Scientist: The target is an Enterococcus aspartate 1-decarboxylase domain protein: MKKLHKILQKASVEFYETFYGSIDYKLLDAAQFKEFERKINLRYCCTDPEKNISIYEVYDERFADVYIGKKG

The starting antibody Fv, numbered sequentially along its heavy (H:) and light (L:) chains, is: VH: QVQLVQSGAEMKKPGASVKVSCKASGYTSTNYRIHWVRQAPGQGLEWMGWIHIKYGFKNYAQKFQDWVTMTRDTSINTAYMELRLRSDDTAVYYCARETYEGREPLVDDWGQGTLVTVSS VL: DIQMTQSPSFLSASVGDRVTITCRASQGIGDELAWYQQKPGKAPKLLIYAASRLHRGVPSRFGGSGSGTEFTLTISSLQPEDFATYYCQQDHLSIATFGPGTKVEIK

Predicted complex (target, then binder):
């Protein structure tokens, strides 16, 4: 529980900054995303087809304004 | 108390563009989506798309993908919808704010609507 | 985009009647469905979200049910202020579609 919340908060910050500045290794790859999707409720938002990144919103009452990028 | 105020009615000719604004007041956050929905006279509701005010993420209905542009100005908490008009685009254009109840998204705050009339 | 249908398109009813409106999606949408009421010249008003959850301030005579592809709106005892057009709306994968609407009129 506590580890998951910290990872979610860190991923939120890194994802947000990376999405607007860089899209490389700070985004979740398919394996990382599957791990988060298994533990956290995600809502699909939209896809950037040029960068092949799908954006997901994290559903959690404690984490408004949290987005996750998925490569591929 | 959130209030969505849209720009006034427009009279246009086919081929012209219209840009409708939707300003949120009484709401200090910019972390939400604005939906655009139109309704031709005597017809049903037609969803056009949404834009996220803070981050600029967007989705369009497939029908509108090629000729509708949604933008926003985060500094004044305002969304815009711009459409290149055809003769069958006469409608009331609504904006609506998406919020949350717990973990569920819902769209419950609507602007007053903007009548756009296209005549030759 | 997911297509939505509604039945009936038009319904004539008396005050006190039980009214049922159905909405069907072209593919599974889980519970991602809302119901709206609209009166002439006014913006739509949210009644039900997440298929079955009553929005704040909406009378308890309104109820929603369903999941997957088939959903219902029920008005248990129709009131004079309920004569309006009713729309369902899905938003699966953050792309929305309205149903064509059901007009409820006084018999």
């Amino acid at each position: 529980m506590k580890k998951l919340h910290k990872i979610l908060q860190k991923a939120s910050v890194e994802f947000y900054e990376t999405f607007y500045g860089s899209i490389d290794y700070k985004l979740l790859d398919a394996a990382q995303f599957k791990e988060f999707e298994r533990k956290i409720n995600l809502r699909y938002c939209c896809t950037d087809p040029e960068k092949n990144i799908s954006i997901y919103e994290v559903y959690d009452e404690r984490f408004a304004d949290v987005y996750i990028g998925k490569k591929g | 108390q959130v209030q969505l105020v849209q720009s006034g009615a427009e009279m246009k000719k086919p081929g012209a563009s219209v840009k409708v604004s939707c300003k949120a007041s009484g709401y200090t956050s910019t972390n939400y989506r604005i939906h655009w929905v139109r309704q031709a006279p005597g017809q049903g509701l037609e969803w056009m798309g949404w834009i996220h005010i803070k981050y600029g993420f967007k989705n369009y209905a497939q029908k509108f993908q090629d000729w509708v542009t949604m933008t926003r100005d985060t500094s004044i908490n305002t969304a815009y919808m711009e459409l290149r008009l055809r003769s069958d685009d006469t409608a009331v254009y609504y904006c609506a704010r998406e919020t949350y109840e717990g973990r569920e998204p819902l769209v419950d705050d609507w602007g007053q609507g903007t009548l756009v009339t296209v005549s030759s | 985009d997911i297509q939505m249908t509604q039945s009936p398109s038009f319904l004539s009813a008396s005050v006190g009647d039980r009214v049922t409106i159905t909405c069907r999606a072209s593919q599974g949408i889980g519970d991602e469905l809302a119901w709206y009421q609209q009166k002439p010249g006014k913006a739509p008003k949210l009644l039900i979200y997440a298929a079955s959850r009553l929005h704040r301030g909406v009378p308890s005579r309104f109820g929603g049910s369903g999941s997957g592809t088939e959903f219902t709106l029920t008005i248990s005892s129709l009131q004079p202020e309920d004569f309006a057009t009713y729309y369902c709306q899905q938003d699966h994968l953050s792309i929305a579609t309205f149903g064509p609407g059901t007009k409820v009129e006084i018999k």

Colleague: All structures and shifts in binding here are computed, with no confirmation by measurement.

Scientist: What does H:Y55→R + L:L93→M do?

Colleague: Predicted binding is stronger, so this becomes the running best. H:Y55 lies against the target's Y16, Y20, D65 and Y67 (target residues take no prefix) and hydrogen-bonds to D65. Arginine keeps Y67, adds A64 and hydrogen-bonds to the backbone of V58, F63, A64 and V66, which plausibly suits its several donors. The pose shifts, bringing H:F57 against T18 and I23. L:M93 meets Y44 as leucine does, and its share is unclear.

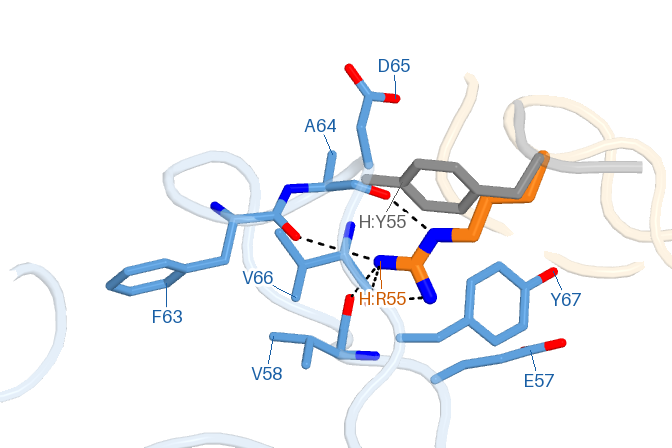
H:Y55→R, with the old binder overlaid on the new pose, shows the old side chain in gray, the new in orange and target residues including V58, D65 and Y67 in blue. Here and below, any dashes link polar atoms that lie close in one sampled model; the text goes by what most predictions agree on, which may be fewer bonds.

Scientist: Building on that, what about H:P105→L + L:D91→K?

Colleague: The calculation strongly disfavors it. H:P105 rests on R43, and L:D91 forms a salt bridge with it. Lysine would put like charges together, a possible cause, though no reliable pose emerges.

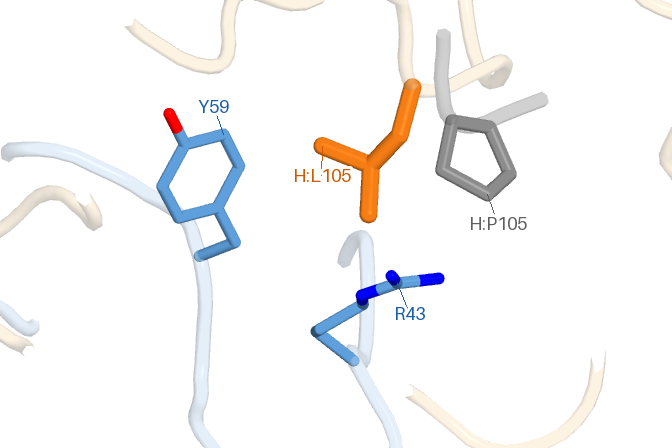
H:P105→L is shown with target R43 and Y59.

Scientist: And H:Y32→H + H:F57→W + H:N59→E?

Colleague: Predicted binding is much weaker. H:Y32 only grazes Y59, but H:F57 sits among residues including I23, C45 and Y67, and H:N59 hydrogen-bonds to the C45 backbone. The new contacts are uncertain, but extra bulk or charge may suit this largely nonpolar patch poorly.

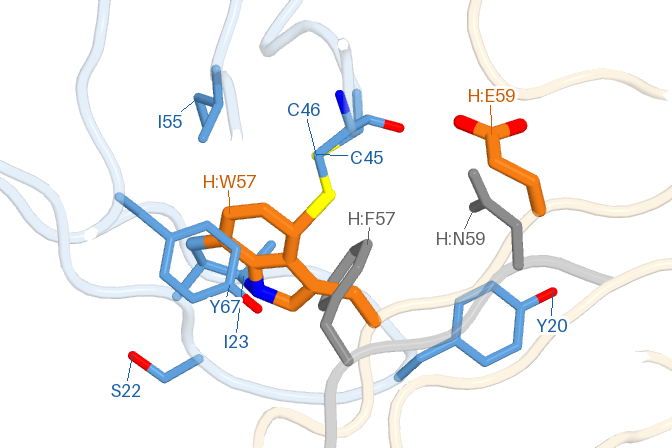
H:F57→W + H:N59→E appears with target I23, C45, C46 and Y67.

Scientist: How does L:M93→Y + L:S94→L fare?

Colleague: It is far less likely to bind, by the model. L:M93 leans on Y44, and L:S94 hydrogen-bonds to its backbone. Larger side chains might crowd that strand, but the model cannot place this design confidently.

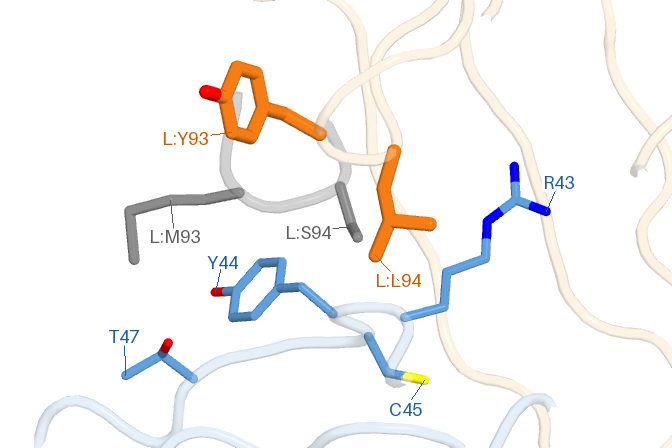
L:M93→Y + L:S94→L is drawn with target R43, Y44, C45 and T47.

Scientist: What about H:N31→D + H:R33→K?

Colleague: It is heavily disfavored by the calculation. H:R33 forms a salt bridge with E57 and a hydrogen bond to the Y44 backbone, while H:N31 skims the region around D60 and E61. Lysine lacks arginine's spread of donors, and aspartate may repel that acidic loop. Without a dependable pose, both are inferences.

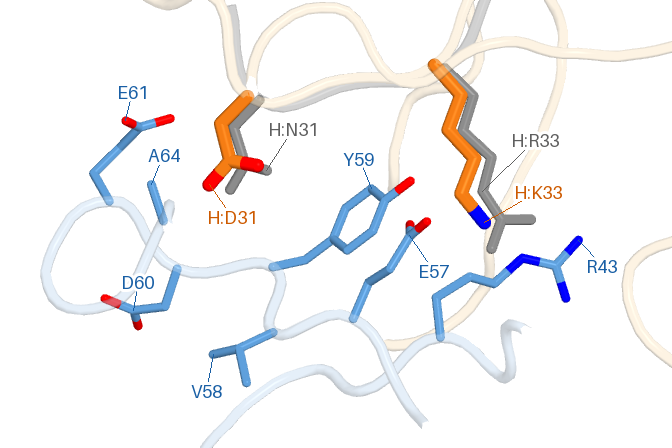
H:N31→D + H:R33→K is overlaid on the earlier pose with target R43, E57, D60 and E61.

Scientist: And H:Y32→F + L:S94→N?

Colleague: Predicted binding is far weaker, and the pose is unresolved. The old residues brush Y59 and bond to the Y44 backbone, respectively. Those contacts don't readily explain so large a loss from modest changes.

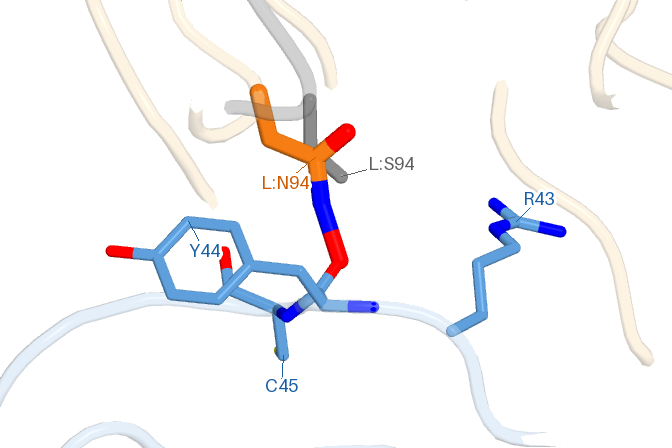
L:S94→N appears with target R43, Y44 and C45.

Scientist: What happens with H:R33→E + H:Y100→F?

Colleague: The model makes binding much less likely. H:R33 lies close to the like-charged R43, but reversing its charge would confront E57 with another acid. H:Y100, against N41, R43 and Y59, also loses its hydroxyl. No trustworthy structure shows the replacements' contacts.

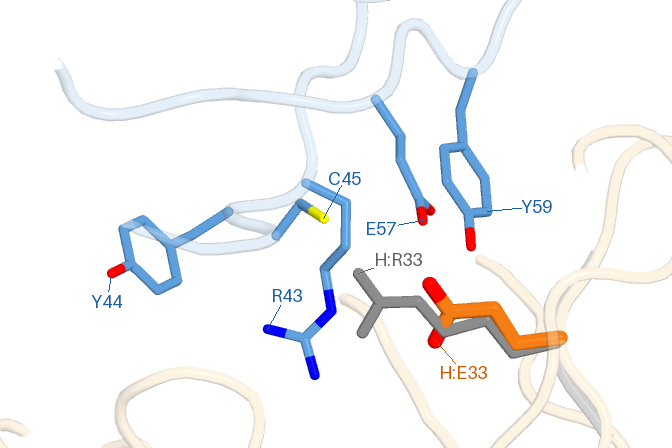
H:R33→E is overlaid on the earlier pose with target R43, Y44 and E57.

Scientist: How about H:E98→L + L:D91→Y?

Colleague: The calculation disfavors it by a wide margin. Both acids form salt bridges with R43, which neutral replacements cannot do. That probably matters, although the new arrangement is uncertain.

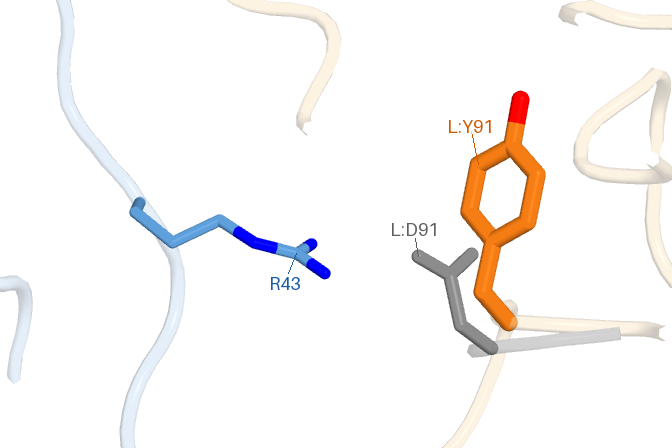
L:D91→Y is overlaid on the earlier pose with target R43.

Scientist: And H:R33→W + H:R55→Y?

Colleague: Much weaker binding is predicted, with no settled pose. Tryptophan cannot replace the salt bridge to E57, and restoring tyrosine presumably gives up the backbone bonds around A64.

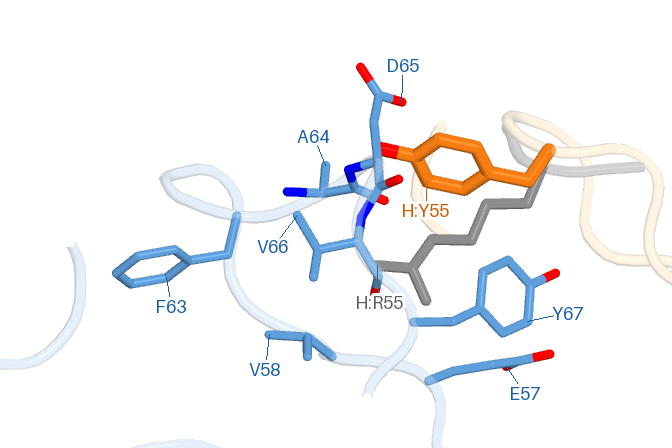
H:R55→Y is overlaid on the earlier pose with target V58, A64, D65 and Y67.

Scientist: What does H:W50→L + H:H52→Y give?

Colleague: A design far less likely to bind, by the model. H:W50 just reaches E57, while H:H52 sits against E57 and Y59. Tyrosine might be too large there, but its placement is unreliable and the changes aren't separated.

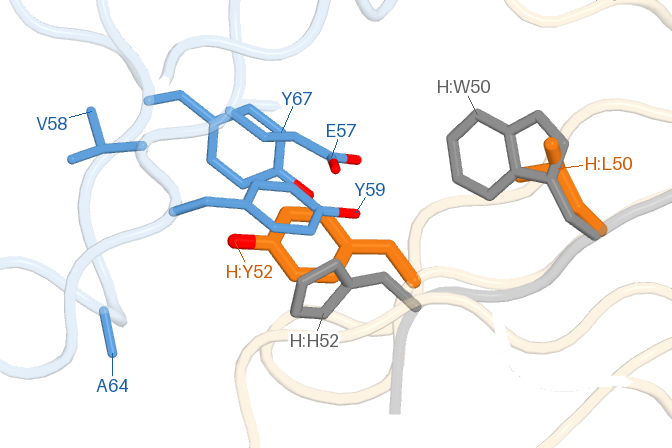
H:W50→L + H:H52→Y is overlaid on the earlier pose with target E57, Y59 and Y67.

Scientist: And H:F57→I + H:E98→S?

Colleague: Predicted binding weakens sharply. The design removes both the ring lying against I23, C45 and Y67 and a salt bridge to R43. Either loss could matter, and no clear pose remains.

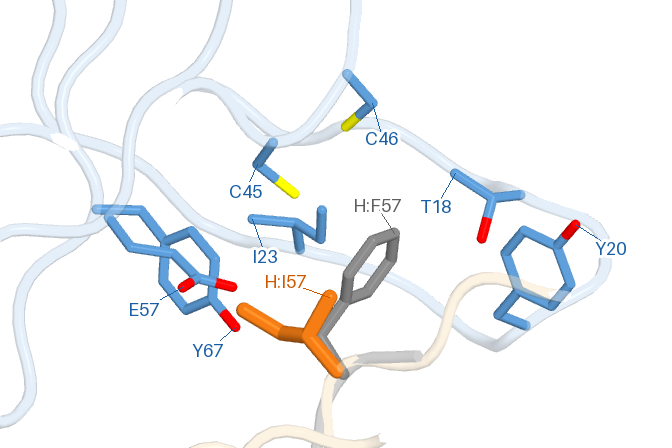
H:F57→I is overlaid on the earlier pose with target I23, C45 and Y67.

Scientist: What about H:N31→P + H:Y100→F + L:S94→W?

Colleague: It is strongly disfavored by the calculation. H:N31 makes only glancing contacts, but proline could distort its loop. Phenylalanine drops a hydroxyl from the ring beside Y59, and tryptophan may not fit where serine bonds to Y44. The structure is too uncertain to tell.

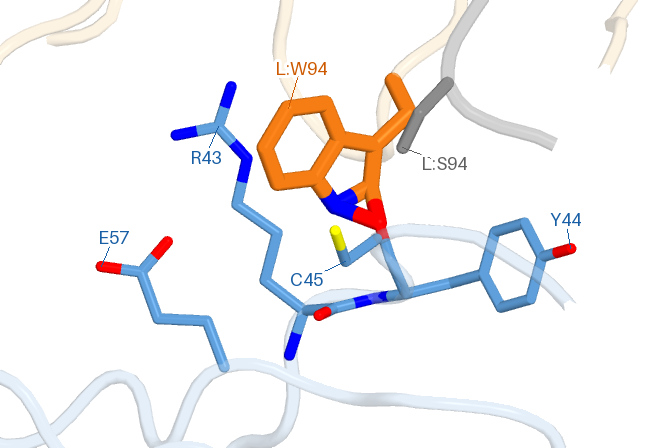
L:S94→W is shown with target R43, Y44, C45 and E57.

Scientist: How does H:R33→I + L:E32→D do?

Colleague: Binding is much less likely in the model, which finds no convincing pose. L:E32 hardly contacts R43, so I suspect the loss of H:R33's bonds to E57 and Y44, which isoleucine's side chain cannot make.

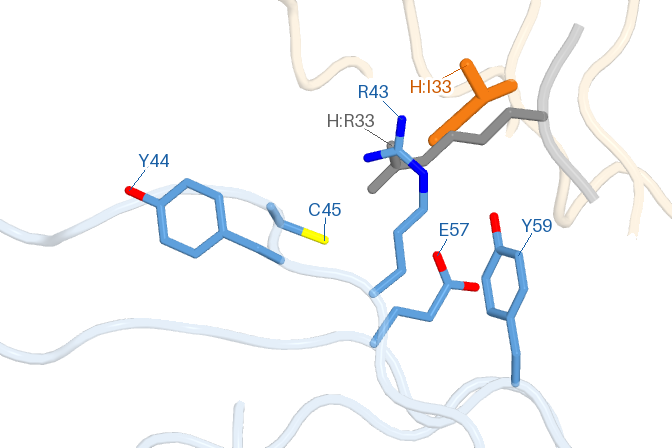
H:R33→I appears with target R43, Y44 and E57.

Scientist: And H:R55→N + H:F57→M + H:P105→S?

Colleague: Predicted binding is weaker. Asparagine has less reach toward the backbone around A64, methionine offers no ring to I23 and C45, and serine replaces the proline against R43. Any could contribute, as the new contacts are undetermined.

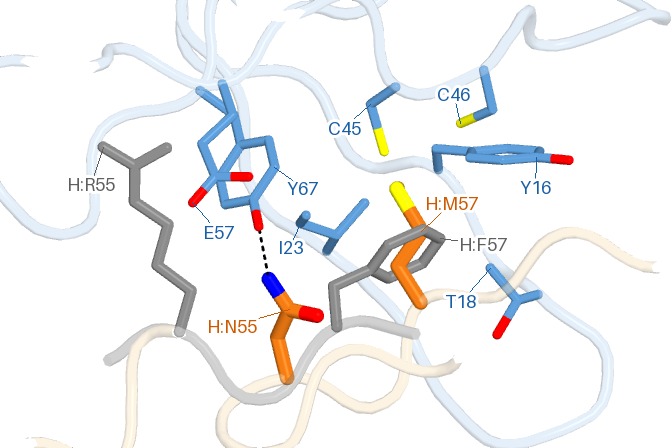
H:R55→N + H:F57→M is drawn with target Y16, I23, C45 and Y67.

Scientist: What about H:Y32→T + H:R33→K?

Colleague: The calculation heavily disfavors it and yields no firm pose. H:Y32's contact with Y59 is slight, so this again suggests, without isolating it, that charge alone cannot replace arginine at E57 and Y44.

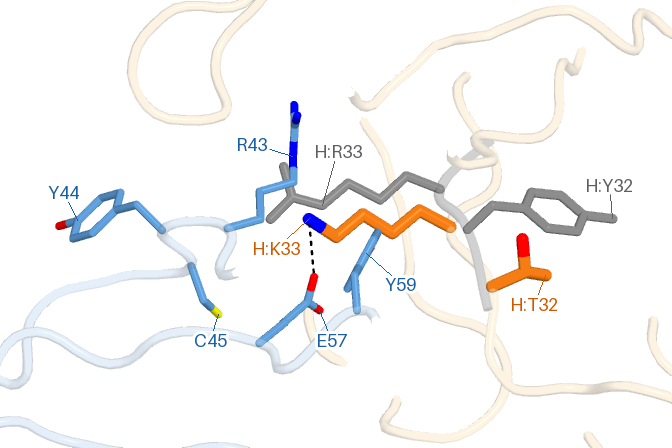
H:Y32→T + H:R33→K appears with target R43, Y44, E57 and Y59.

Scientist: And H:N31→V + H:H52→N + H:K58→L?

Colleague: Predicted binding is much stronger, making this the running best. Where histidine rests against E57 and Y59, H:N52 hydrogen-bonds to E57, so a compact amide may fit better. H:V31 has no steady contact in place of asparagine's faint ones, but neighboring H:T30 gains hydrogen bonds to E61. H:L58 meets Y20 as lysine does. The credit belongs to the three changes together.

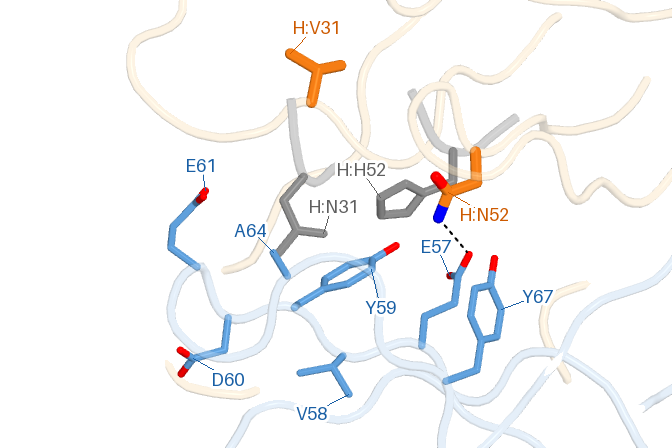
H:N31→V + H:H52→N is shown with target E57, Y59, E61 and Y67.

Scientist: From there, what does H:K54→R + H:N59→M do?

Colleague: It is favored by the calculation and becomes the running best. H:R54 keeps lysine's salt bridge with D65. H:M59 trades the bond to the C45 backbone for light contact with C45 and C46. H:F57 gains G21 and S22, and H:Q65 replaces H:L58 against Y20. That repacking may help, as the changed residues' own contacts don't explain the gain.

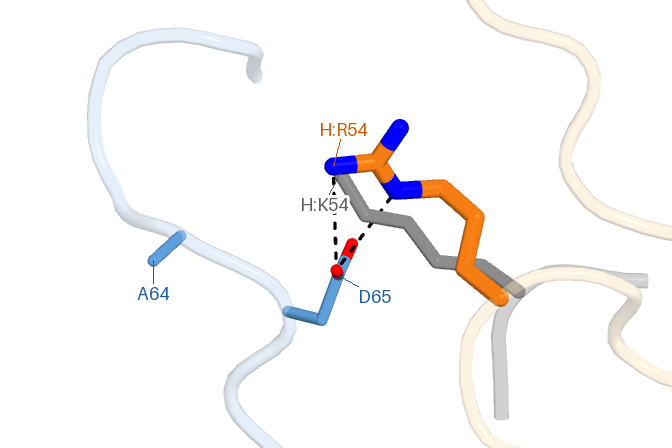
H:K54→R appears with target A64 and D65.

Scientist: And H:R54→K + H:E98→G + L:M93→L?

Colleague: It is far less likely to bind, by the model. H:K54 retains the D65 salt bridge and L:L93 still meets Y44. Glycine, however, loses the R43 salt bridge and a hydrogen bond to Y59, making it the likeliest cause. H:Y32 also loses its contacts with Y59 and D60, while H:V31 picks up A64.

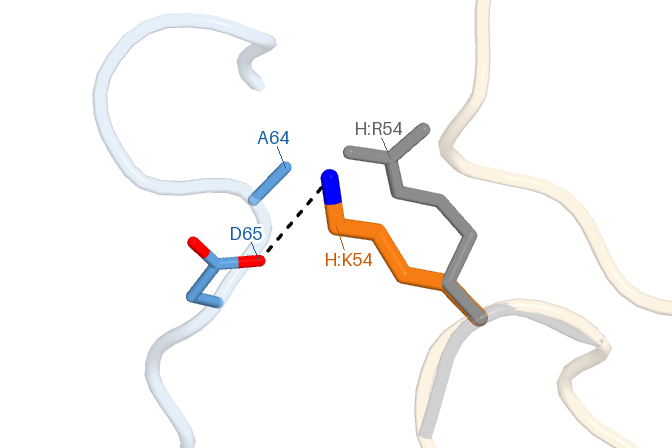
H:R54→K appears with target A64 and D65.

Scientist: Which design is best overall?

Colleague: The one carrying H:N31→V + H:H52→N + H:K54→R + H:Y55→R + H:K58→L + H:N59→M + L:L93→M. Its interface is confidently modelled, and its predicted binding is far stronger than the starting design's. Its sequence is: VH: QVQLVQSGAEMKKPGASVKVSCKASGYTSTVYRIHWVRQAPGQGLEWMGWINIRRGFLMYAQKFQDWVTMTRDTSINTAYMELRLRSDDTAVYYCARETYEGREPLVDDWGQGTLVTVSS VL: DIQMTQSPSFLSASVGDRVTITCRASQGIGDELAWYQQKPGKAPKLLIYAASRLHRGVPSRFGGSGSGTEFTLTISSLQPEDFATYYCQQDHMSIATFGPGTKVEIK

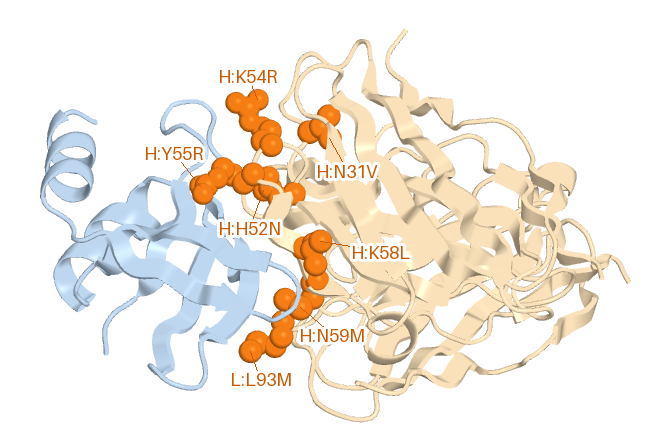
The whole final complex shows the target in pale blue, the binder in pale orange and side chains that differ from the start as orange spheres.

Scientist: So what does this target want from a binder?

Colleague: The predictions favor matched charges: acids at H:98 and L:91 for R43, and arginines at H:33 for E57, H:54 for D65 and H:55 for D24 and the D65 backbone. They favor small polar side chains at H:52 for E57 and Y67, H:30 for E61 and L:94 for the Y44 backbone. Packing comes from H:F57 in the patch around I23 and C45, H:W50 on C45, H:Y32 and H:Y100 on Y59, H:P105 on R43 and L:M93 on Y44.

They disfavor designs that replace H:R33 or H:F57, remove the acids facing R43, or enlarge L:S94. Since every design combines changes, each single-position preference remains an inference.